Shaping a nanobody against a response regulator receiver domain

Our target is a response regulator receiver domain-containing protein from the Reichenbachiellaceae, and the sequence may be just one domain of it.

Here is the target: MKKLKCVLLIDDDKDCNFLQKRTILRSTWVEYVEVARNGEMALEILKKAKFTPELIFLDINMPKMNGWEFLNELKKIKDTFEKKIVVIMLSSSLNPDDRVLAETYDIVGGFQSKYLDEASLKQILVDHFPTRFDFQQKASR

And here is the starting binder, a nanobody of 113 residues: QVQLQESGGGLVQAGGSLRLSCAASGNTYSLNVMGWYRQAPGKEREFVAAISRSGGTRYADSVKGRFTISRDNAKNTVYLQMNSLKPEDTAVYYCASDFRAYWGQGTQVTVSS

The site we will look at is a helical stretch of the target from about P96 to T104, the loop and strand that follow, and a later helix. Both chains are numbered sequentially, with no antibody numbering scheme. Every structure and outcome here is a prediction, with no experimental measurement behind it. In each round, a script edits the best design so far, which we call the template.

We begin with N32E in the binder's CDR1: likely a better binder than the starting design. The start cannot be placed reliably on the target, whereas the variant settles with E32 against the target's R99. A negative side chain plausibly suits that positive neighbour, although no salt bridge appears. N32E enters the template.

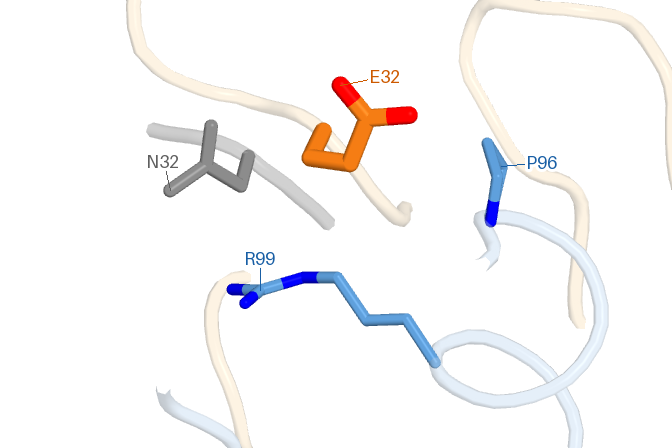
N32E with target residues P96 and R99; in the close-ups, the old side chain is gray, the new one orange and the target's residues blue. Only one of the repeated predictions is pictured each time, with dashes for its possible hydrogen bonds; the text follows the consensus of the predictions, so the two can differ.

Judged against the template, F99Y in CDR3 confers no real change in predicted binding. The binder's F99 lies against target residues R99, A102, E103 and V108 through F111, with a backbone hydrogen bond to E103. Tyrosine adds a hydrogen bond to the backbone of R99, and the binder's A50 meets E103, but the ring's packing on R99 and V108 goes. The gains and losses may cancel, and F99 stays.

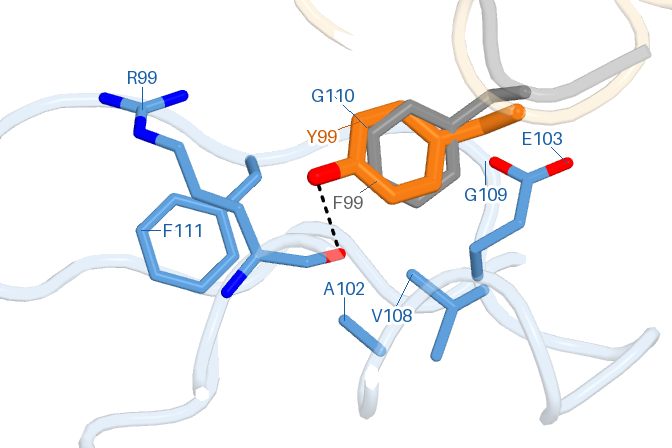
F99Y with target residues R99, A102, E103 and V108 through F111.

With R58M in CDR2, the modelled grip on the target loosens. The arginine rests on the target's V100, L101 and T104, while the methionine variant finds no dependable pose. Being long and greasy is apparently not enough here.

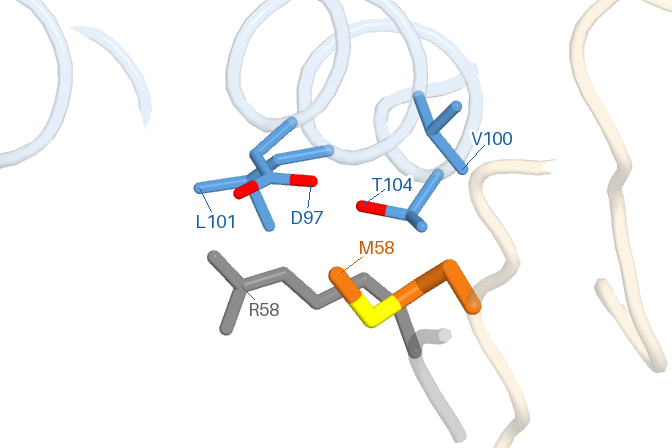
R58M with target residues D97, V100, L101 and T104.

Consider F99W, which tends to worsen predicted binding. The phenylalanine's broad contact gives way to an uncertain placement of the whole binder. Perhaps the double ring is too large for this spot.

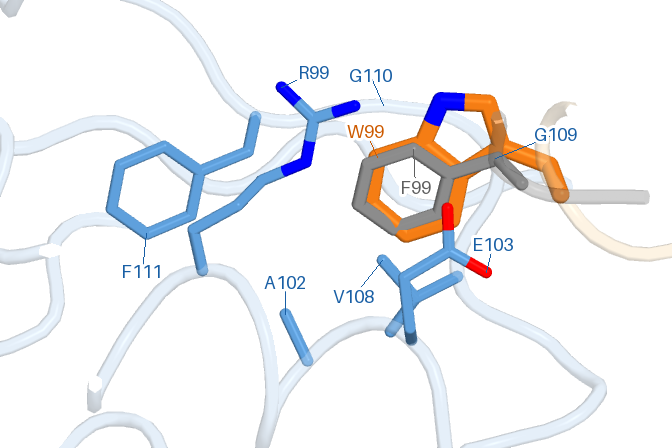
F99W with target residues R99, A102, E103 and V108 through F111.

Next comes V33T in CDR1: likely on par with the template. Valine touches the target's R99, V100 and E103, and threonine keeps only E103. Their similar size and branched shape may explain why the swap costs so little. We keep valine.

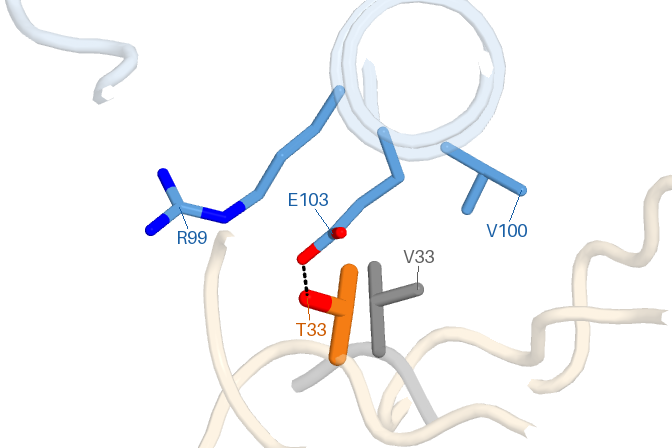
V33T with target residues R99, V100 and E103.

Against the template, S52W in CDR2 confers greatly diminished binding in the prediction. Serine only grazes the target's P96 and V100, and with tryptophan no clear pose emerges. A light contact need not mean there is room to spare.

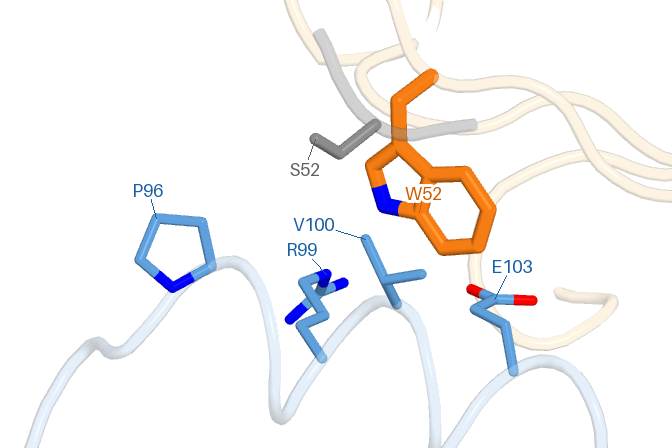
S52W with target residues P96, R99, V100 and E103.

The predicted grip of the V33Q variant loosens sharply. Valine's contacts with the target's R99, V100 and E103 give way to an unresolved placement. Since polar threonine is tolerated, glutamine's length is the likelier problem.

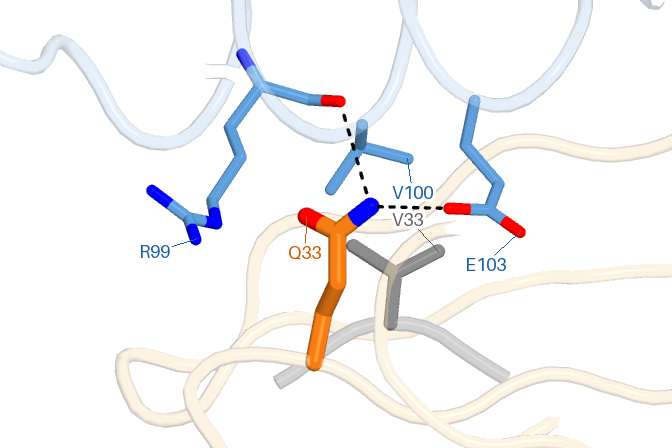
V33Q with target residues R99, V100 and E103.

Now consider the CDR3 pair D98S/F99Q, which tends to worsen modelled binding. The binder's D98 forms a salt bridge with the target's R99, while serine merely brushes R99 and E103. Glutamine keeps the backbone hydrogen bond to E103, but of the ring's packing partners only F111 remains. Either loss could matter, and we cannot separate them.

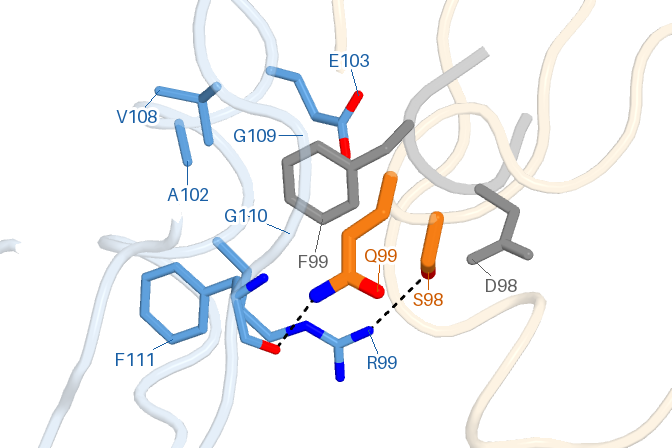
D98S/F99Q with target residues R99, A102, E103 and V108 through F111.

Another pair is I51W/F99H: likely a far poorer binder than the template. The binder's I51, in CDR2, hardly reaches the target's V100, while F99 makes its many contacts. With both changed, there is no trustworthy pose. Added bulk or a more polar ring could be responsible, and neither is tested alone.

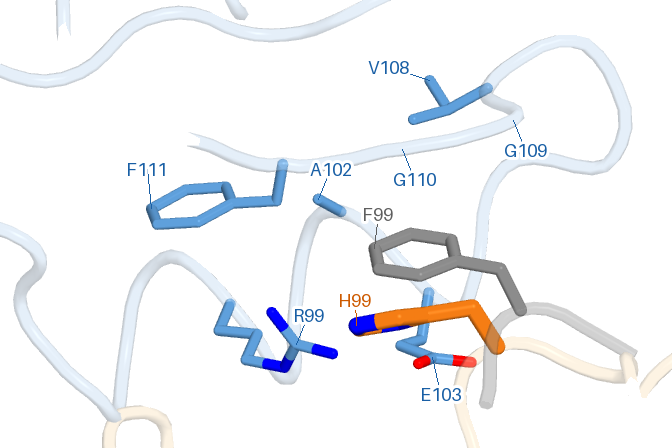
F99H, with the variant laid onto the earlier design's pose, and target residues R99, A102, E103 and V108 through F111.

Compared with the template, T57Q in CDR2 confers essentially no change in computed binding. Both side chains only skim the target's V100, so this position seems peripheral. Threonine stays.

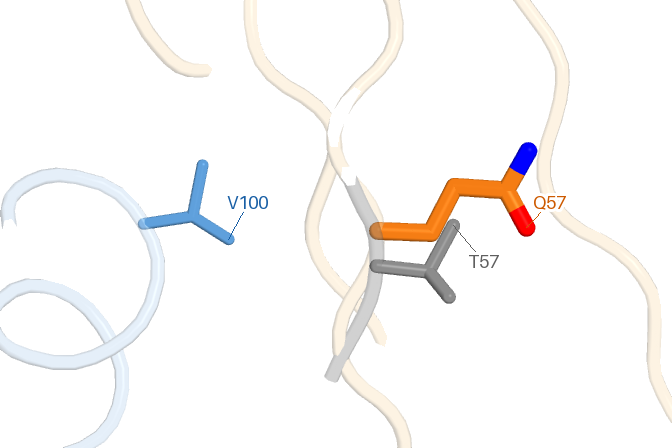
T57Q with target residue V100.

The modelled grip of the G56V/F99Y variant tightens. In CDR2, glycine scarcely meets the target's D97 and V100, whereas valine sits against both and against P96. Tyrosine again bonds to the backbone of the target's R99, this time keeping all the phenylalanine's contacts, and the binder's A50 meets E103. Since F99Y alone is neutral, the valine's added packing probably supplies the gain, though the two may cooperate. Both edits enter the template.

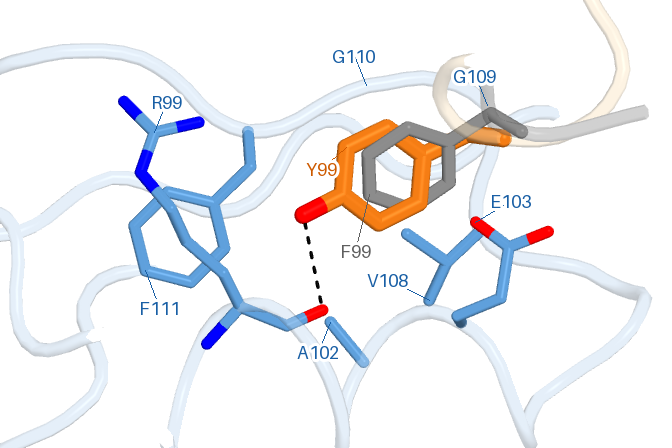
F99Y with target residues R99, A102, E103 and V108 through F111.

Consider V33K, which is expected to worsen binding greatly. Here valine lies against the target's R99 and E103, and the lysine variant has no settled pose. As with glutamine, a long side chain seems not to fit, and a positive charge near R99 may add to the trouble.

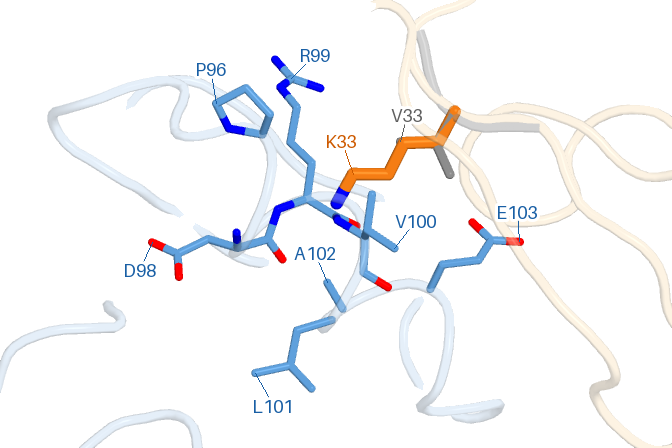
V33K, laid onto the earlier design's pose, with target residues P96 and D98 through E103.

Then we have A101K in CDR3: likely a better binder than the template. Alanine makes no lasting contact, but lysine reaches the target's D127, rests against it and forms a salt bridge. That suggests a useful extra anchor on the later helix. A101K is carried forward.

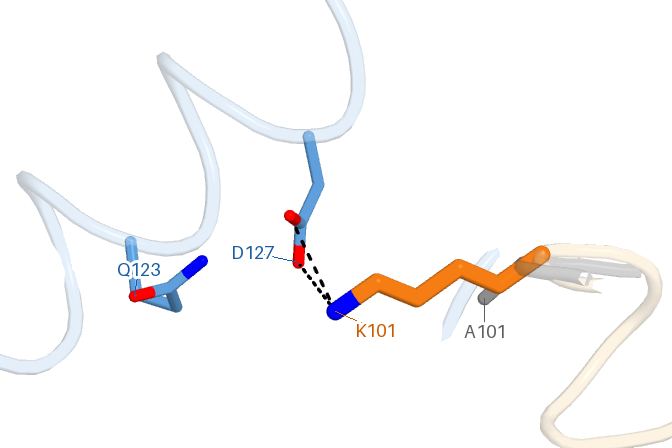
A101K with target residues Q123 and D127.

Judged against this template, E32M confers much weaker predicted binding. Glutamate leans on the target's R99, but methionine holds no consistent contact, and the binder's neighbouring V33 loses its contact with V100. With both asparagine and methionine faring worse than glutamate, the negative charge looks like the useful feature.

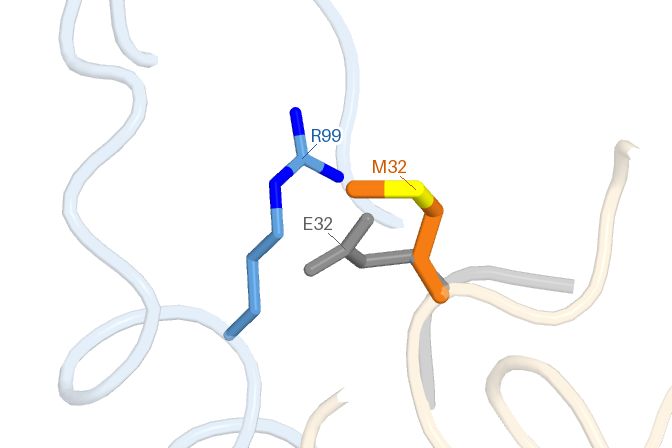
E32M with target residue R99.

With S52R, the computed grip loosens dramatically. Serine's faint contact with the target's P96 and V100 is replaced by no reliable pose at all. Arginine and tryptophan differ in chemistry but are both large, which points to a shortage of space.

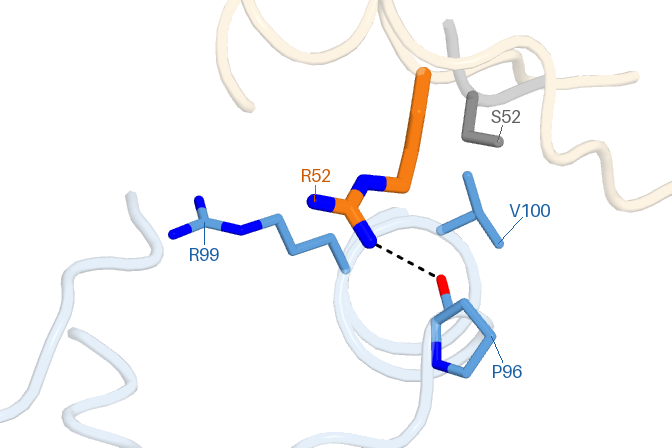
S52R with target residues P96, R99 and V100.

Consider R58N, which tends to worsen predicted binding. In this template, R58 forms a salt bridge with the target's D97 as well as lying on V100, L101 and T104. Asparagine keeps only V100, and the binder's V33 loses touch with that residue. It seems to lack both the reach and the charge.

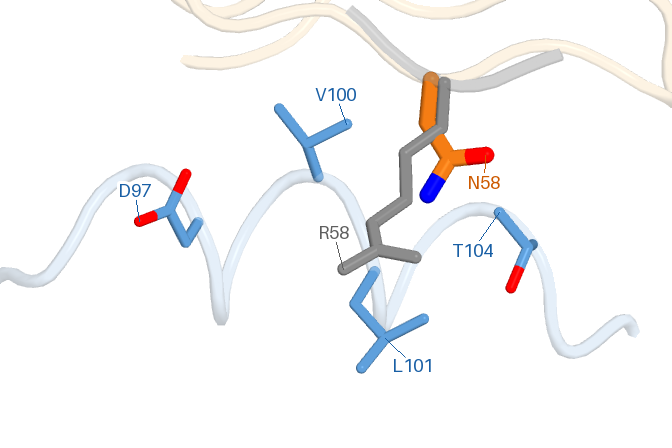
R58N with target residues D97, V100, L101 and T104.

At the same position, we have R58L: likely a far poorer binder than the template. Leucine still covers the target's V100, L101 and T104, and the binder's Y99 gains packing on R99, but the salt bridge to D97 is gone. All three replacements lack arginine's charge, which suggests that it matters. The contacts do not explain why leucine fares worse than asparagine.

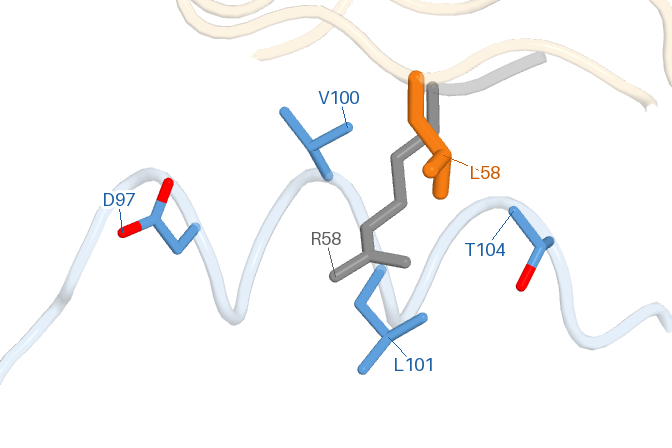
R58L with target residues D97, V100, L101 and T104.

The best design overall is therefore N32E/G56V/F99Y/A101K. It is predicted to bind far better than the start, with moderate confidence in the modelled interface.

Its sequence is: QVQLQESGGGLVQAGGSLRLSCAASGNTYSLEVMGWYRQAPGKEREFVAAISRSGVTRYADSVKGRFTISRDNAKNTVYLQMNSLKPEDTAVYYCASDYRKYWGQGTQVTVSS

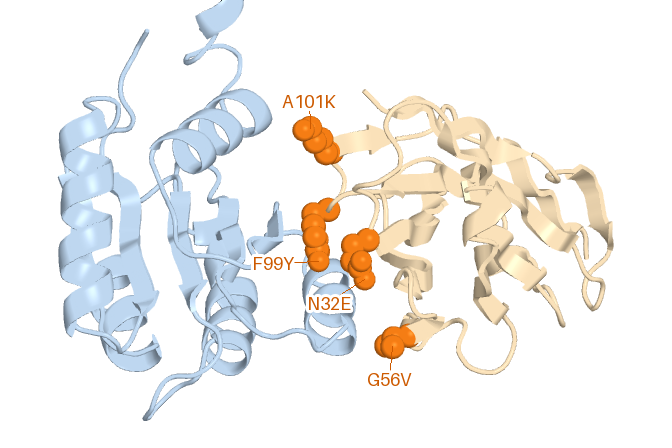
The whole final complex, with the target pale blue, the binder pale orange and the side chains that differ from the start as orange spheres.

So what does this target want? The predictions favor matched charges around a closely fitted patch. On the binder, that means glutamate at 32 beside the target's R99, arginine at 58 paired with D97, and lysine at 101 reaching D127. They favor phenylalanine or tyrosine at binder position 99, against the target's helix and strand, and a short branched residue at 33. Valine at 56, covering the target's P96, D97 and V100, is favored too, though it is tried only alongside Y99.

Several unedited binder residues also carry the modelled interface. R100 forms a salt bridge with the target's E103 and hydrogen bonds to the backbone of E103, Y105, D106 and V108. The framework's Y37 hydrogen bonds to E103, A50 rests against it, and the framework's F47 lies on T104.

As for what to avoid in the binder, the predictions argue against large side chains at 52, long ones at 33 and tryptophan at 99. They also argue against giving up the charge at 32 or 58, even for a hydrophobic residue that packs well.